# Side chains at the interface of a minibinder and a DUF2824 protein

The binder covers a patch of a DUF2824 family protein where several strands, the end of a helix and the surrounding loops meet. The surface mixes nonpolar side chains with polar and charged ones. The binder is a 65-residue minibinder that faces it with two helices and the loop between them.

Target sequence: MEIKLIDNPVKLAEFLNNPVNTGNIVDSGDKYYIKPDAVYLGIYEGLVLAGVHEVRNFWHSVVECHAVYDPGFRGEYALQGHRLFCKWLLENSPFLNSITMVPDTTKYGRAIIRLLGATRVGHLDDAYMSNGKPVGITLYQLPRSKYEELLNVST

Starting binder sequence: SKKERNEKREERMGADIMDMRLDIFLNGKGLSPEEIKRKMEEEAAKIRAKYQKEAAADEAADAAQ

Nothing here is measured in an experiment: the structures and the effects on binding are all computed predictions. Each mutant is made from the baseline, the best design so far, and compared with it. Changes are always in the binder, and the first baseline is the starting sequence.

## The face of helix 1

The binder's Arg21 hydrogen-bonds to the backbone of target Lys35 and Pro36 and rests against that proline. Is R21V predicted to be tolerated without loss of affinity?

No, predicted affinity is lost, and Arg21 stays. The mutant cannot be placed on the target with confidence. Valine is short and has no side-chain hydrogen-bond donor, so it probably cannot hold this target loop as arginine does.

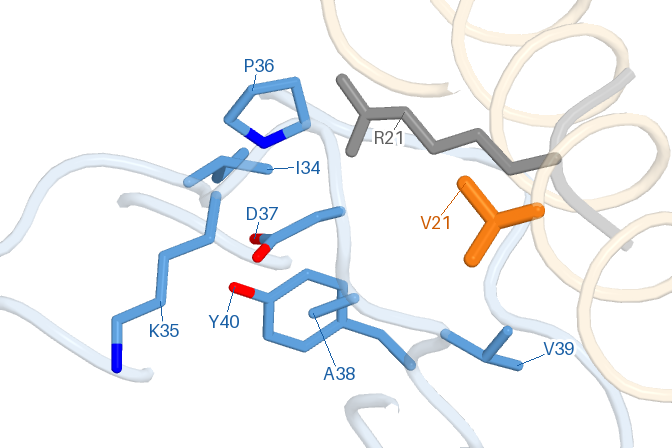
R21V, with the old side chain in gray, the new one in orange and target residues, including Lys35, Pro36 and Asp37, in blue. Throughout, dashed lines are the polar contacts of just the one model drawn; only those that persist from model to model count as bonds in the text.

The binder's Phe25 sits among target Val39, Val55, Trp88, Leu89 and Ser93. Is the F25H mutant likely to gain or lose affinity?

It is predicted to lose affinity, and the baseline stands. No reliable binding arrangement emerges. Histidine keeps a flat ring, but a smaller and more polar one, which likely suits this mostly hydrophobic pocket poorly.

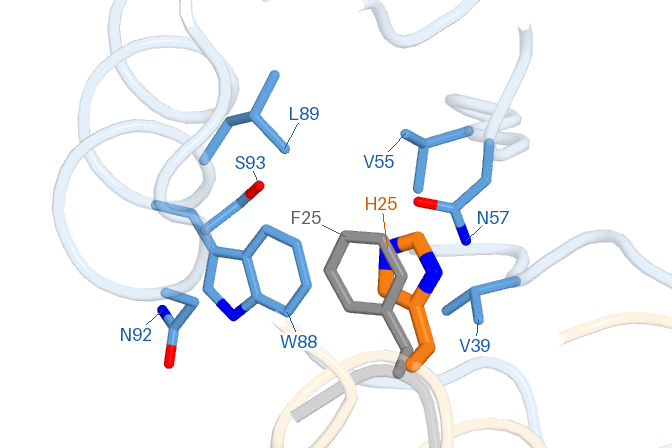
F25H laid onto the earlier design's pose, near target Val39, Val55, Trp88 and Leu89.

F25K replaces the same ring, in the same pocket, with a flexible, positively charged chain. True or false: with F25K, the modelled binder no longer binds as well as the baseline.

True, it is predicted to bind less well, so Phe25 is kept. Its position on the target is again uncertain. Taking a charge out of water is costly, and together the histidine and lysine mutants suggest that this pocket prefers a nonpolar occupant.

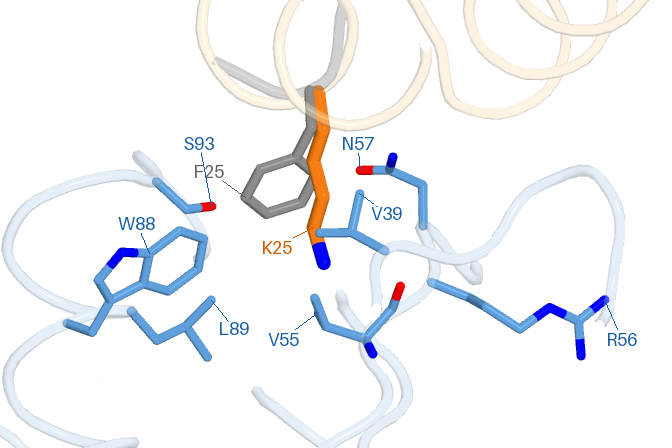
F25K superimposed on the earlier design's pose, near target Val39, Val55, Trp88 and Leu89.

The binder's Met18 lies against target Asp7, Pro9 and Tyr40. Does M18R leave predicted binding better or worse than the baseline's?

Worse, by the prediction, and the change is dropped. There is no dependable structure to inspect. Arginine could in principle pair with target Asp7, but methionine's nonpolar fit against the proline and tyrosine may be worth more.

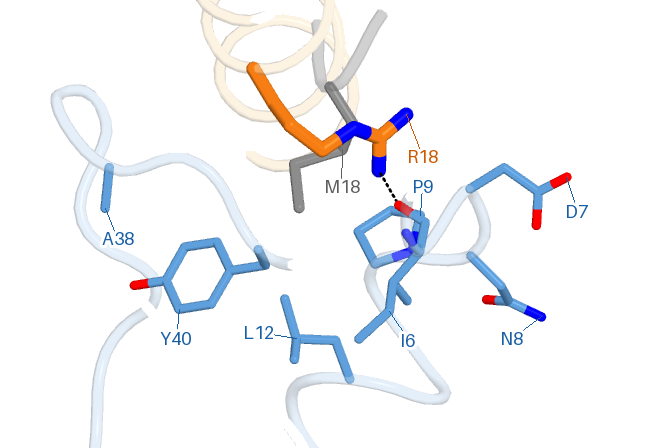
M18R beside target Asp7, Pro9 and Tyr40.

## The binder's loop and the adjoining turns of helix 1

Lys29, in the binder's loop, touches only target Pro94. So if we introduce K29F, does predicted binding go down?

No, predicted binding goes up by a large margin, and this mutant becomes the baseline. Phe29 nestles among target Ser61, Val63, Ser93, Pro94 and Phe95, and the backbone of binder Gly30 gains a hydrogen bond to target His60. Binder Phe25 trades target Trp88 and Ser93 for Arg56 and Val63, while binder Pro33 leaves target Asn57. The ring probably fills a hollow that lysine leaves open, burying nonpolar surface and steadying the loop.

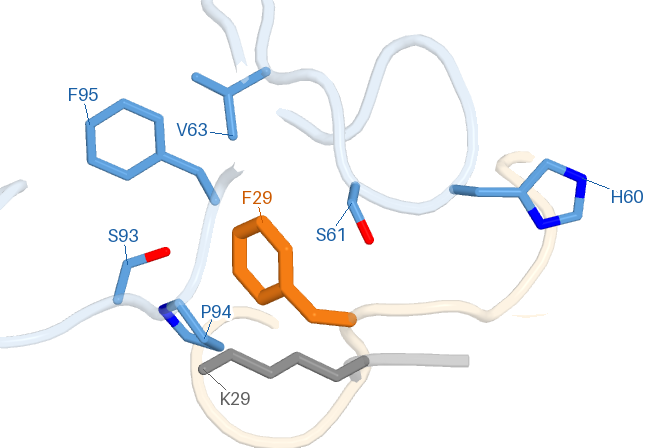
K29F, with the old binder laid onto the new pose, among target Ser61, Val63, Pro94 and Phe95.

In this baseline, binder Arg21 still bonds to the backbone of target Lys35 and Pro36 and lies against the proline. Is predicted binding preserved, improved or reduced following R21Q?

It is greatly reduced in the prediction, so arginine remains. Gln21 keeps the hydrogen bond to target Pro36, but loses the packing there and the bond to Lys35. Elsewhere, binder Ala15 loses its backbone bond to target Asp7, and binder Phe29 leaves target Val63 and Ser93, although binder Met18 and Phe25 pick up target Pro9 and Asn57, respectively. Hydrogen bonding alone seems insufficient, and arginine's reach or charge may matter too.

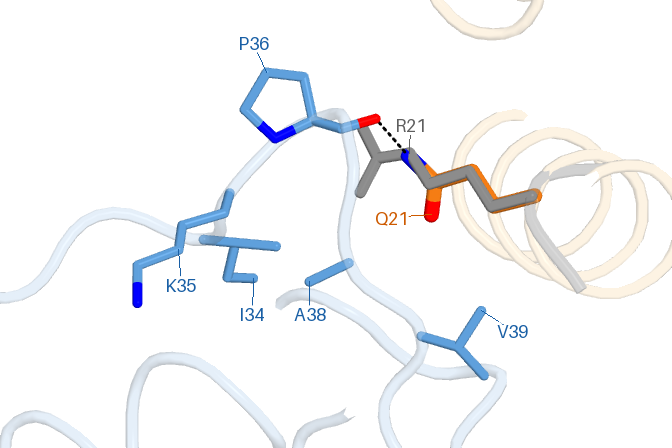
R21Q next to target Lys35, Pro36 and Ala38.

The binder's Leu26 leans on Asn92, at the end of a target helix. Is L26E expected to be tolerated without loss of affinity?

No, computed affinity falls sharply, and the baseline is unchanged. Glu26 only grazes target Asn92. Binder Met18 shifts from target Tyr40 to Pro9, binder Phe25 shifts from target Arg56 to Trp88 and Ser93, and binder Phe29 loses target Ser93. A carboxylate favors water, so it likely gives up the close packing that leucine supplies.

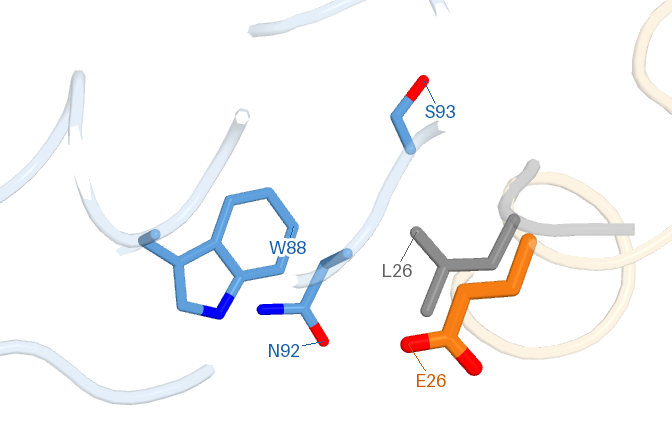
L26E near target Trp88, Asn92 and Ser93.

L26F puts an aromatic ring where that leucine meets target Asn92. Should this mutant be expected to gain or lose affinity?

It is expected to lose a great deal, and it is set aside. The prediction does not settle on a trustworthy complex. Being hydrophobic is apparently not enough here, and the ring may be too bulky or rigid for the space.

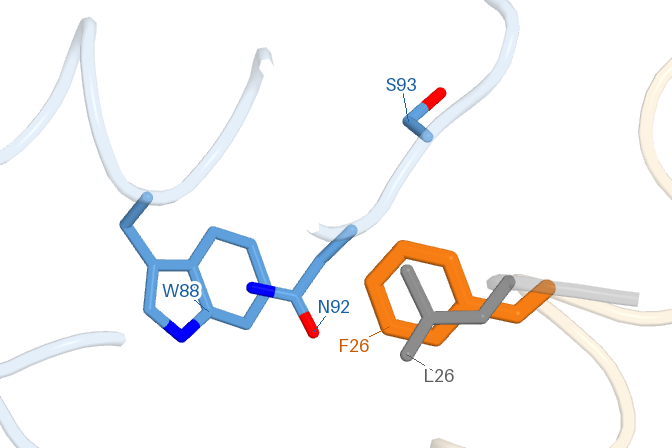
L26F alongside target Trp88, Asn92 and Ser93.

L26M offers target Asn92 an unbranched chain of about leucine's size. True or false: with L26M, predicted binding falls short of the baseline's.

True, it is modelled to bind less well, though the loss is smaller than with glutamate or phenylalanine. Leu26 stays. Met26 still contacts target Asn92, and binder Arg21 gains a bond to the backbone of target Ala38. Binder Phe25 swaps target Arg56 for Trp88 and Ser93, and binder Gly30 loses its bond to target His60. The changes at this position suggest that leucine's compact, branched shape matters along with its nonpolar character.

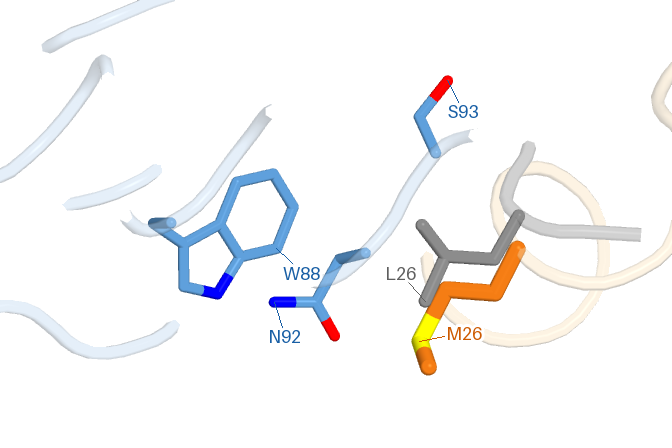
L26M with target Trp88, Asn92 and Ser93.

## From the middle of helix 1 to the loop

The binder's Leu22 fits against target Leu5, Val39 and Trp88. Does L22S leave the modelled binder binding better or worse than the baseline?

Far worse, as computed, so leucine is retained. No convincing placement is found. Small, polar serine would be expected to leave a gap against these hydrophobic target residues.

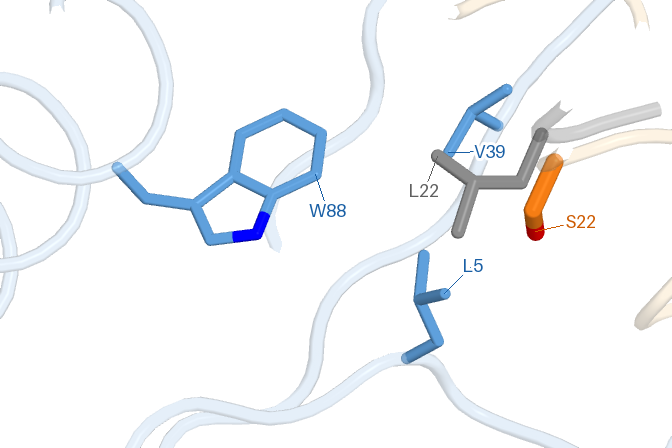
L22S facing target Leu5, Val39 and Trp88.

Tyrosine would present a larger side chain than binder Leu22 to the same target Leu5, Val39 and Trp88. If we introduce L22Y, does computed binding go down?

Yes, computed binding drops steeply, and the baseline holds. This complex is also too uncertain to interpret. Tyrosine may crowd the site or bury its hydroxyl without a partner. Taken with serine, it points to a need for a medium-sized nonpolar residue.

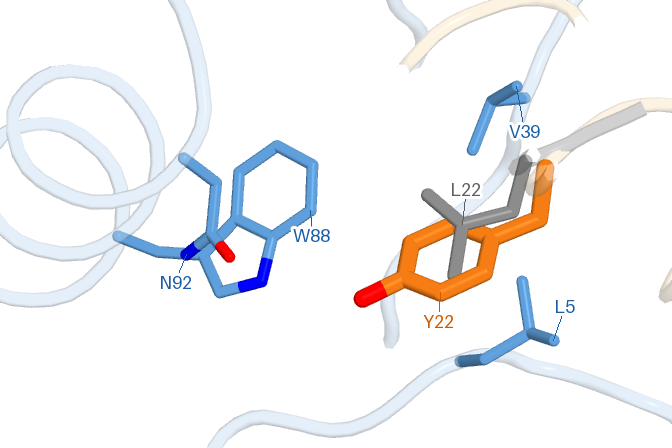
L22Y facing target Leu5, Val39, Trp88 and Asn92.

The binder's Ala15 touches target Asp7, and their backbones share a hydrogen bond. Following A15I, is modelled binding preserved, improved or reduced?

Modelled binding is strongly reduced, and Ala15 stays. The mutant has no well-defined position on the target. A bond between backbones requires a close approach, which isoleucine's branched bulk plausibly obstructs.

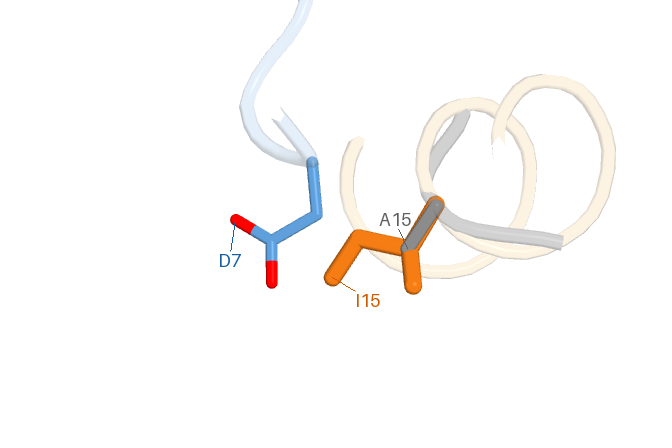
A15I beside target Asp7.

The binder's Phe29 is surrounded by target Ser61, Val63, Ser93, Pro94 and Phe95. Is F29Y, which adds a hydroxyl to the ring, tolerated without loss of predicted affinity?

No, the predicted loss is large, and Phe29 is kept. Of those target neighbors, Tyr29 retains only Pro94, while binder Phe25 gains contact with target Asn57. The hollow probably lacks room or a bonding partner for the hydroxyl. Like the original lysine, tyrosine has a polar tip and appears to stay at the rim.

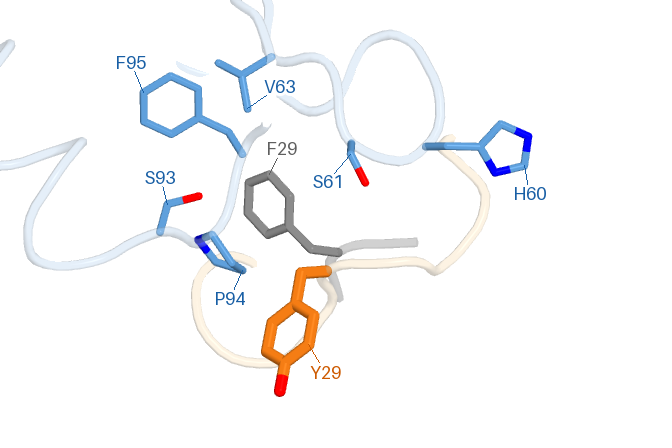
F29Y near target Ser61, Val63, Pro94 and Phe95.

## Around target Pro36 and Leu5

Glu41, on the binder's second helix, makes only glancing contact with target Pro36. Is the E41Y mutant likely to gain or lose affinity?

It is predicted to gain affinity, and E41Y joins K29F in the baseline. Tyr41 makes no consistent contact with the target in this mutant, so the contacts do not explain the gain. Removing a negative charge near the loop bearing target Asp37 might help, but that is conjecture.

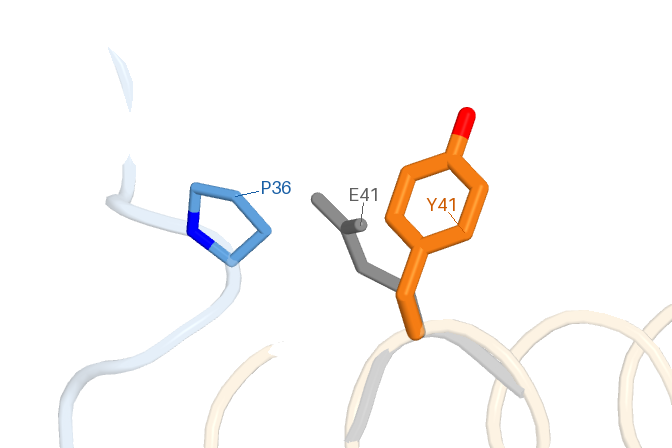
E41Y near target Pro36.

The binder's Arg21 now rests on target Pro36 and hydrogen-bonds to its backbone. True or false: with R21F, the binder is no longer expected to bind as well as the baseline.

True, it is expected to bind far less well, and arginine stays. No credible bound structure results. Phenylalanine could lie against a proline, but its side chain cannot donate a hydrogen bond. With valine and glutamine also disfavored, the site seems to reward arginine's combination of length, charge and hydrogen bonding.

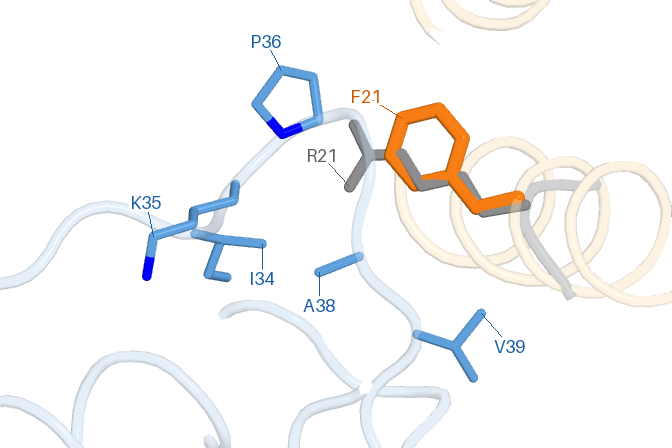
R21F next to target Lys35, Pro36 and Val39.

Asp19, on the binder's first helix, just brushes target Leu5. Does D19E leave predicted binding better or worse than the baseline's?

Better, according to the prediction, and the change is carried forward. Glu19 packs against target Leu5, although its negative charge lies close to that of target Asp7. The extra methylene group likely provides enough reach and contact to outweigh any repulsion.

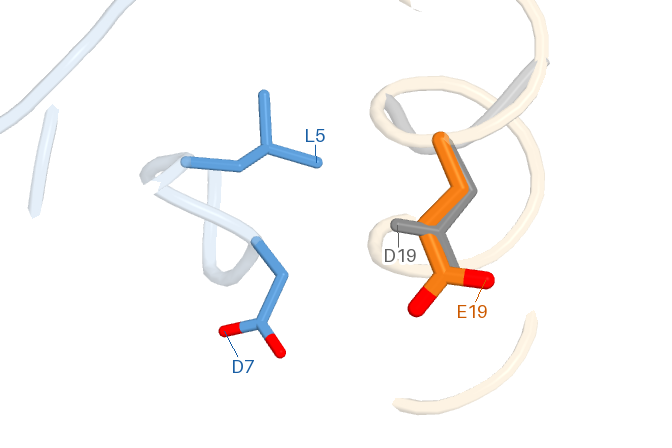
D19E beside target Leu5 and Asp7.

## The whole interface

The best design is K29F+E41Y+D19E. It is predicted to bind far better than the starting sequence, and its interface is modelled with confidence.

Final binder sequence: SKKERNEKREERMGADIMEMRLDIFLNGFGLSPEEIKRKMYEEAAKIRAKYQKEAAADEAADAAQ

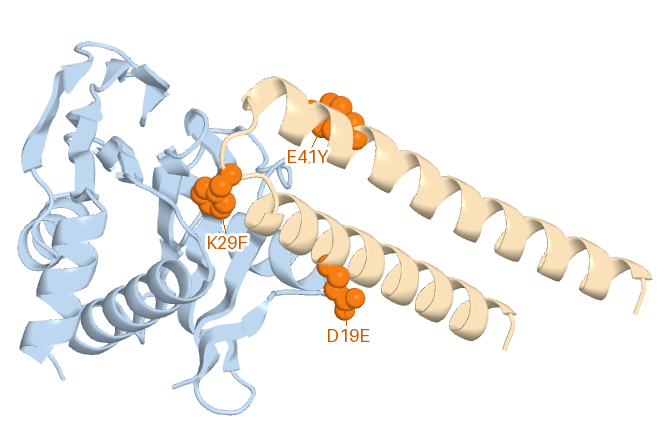
The whole final complex, with the target in pale blue, the binder in pale orange and the side chains of K29F+E41Y+D19E as orange spheres.

The predictions favor a closely fitted hydrophobic center. Binder Leu22 covers target Leu5, Val39 and Trp88, binder Phe25 sits between the target's strands and Leu89, and binder Leu26 meets target Asn92. Phenylalanine at binder position 29, the largest predicted gain, extends this packing to target Val63, Pro94 and Phe95, while the neighboring loop backbone bonds to target His60.

Around that center, they favor a small alanine at binder position 15, where the backbones meet, a nonpolar methionine at 18, and arginine at 21 to reach the backbone of target Pro36. Glutamate is preferred to aspartate at binder position 19, and tyrosine to glutamate at 41. That tyrosine does lie against target Pro36 in the final model.

On the binder, the predictions argue against polar or charged replacements at 22, 25, 26 and 29, even an added hydroxyl at 29. They also disfavor aromatic rings at 22 and 26, methionine at 26, extra bulk at 15, arginine at 18, and shorter or uncharged substitutes for Arg21.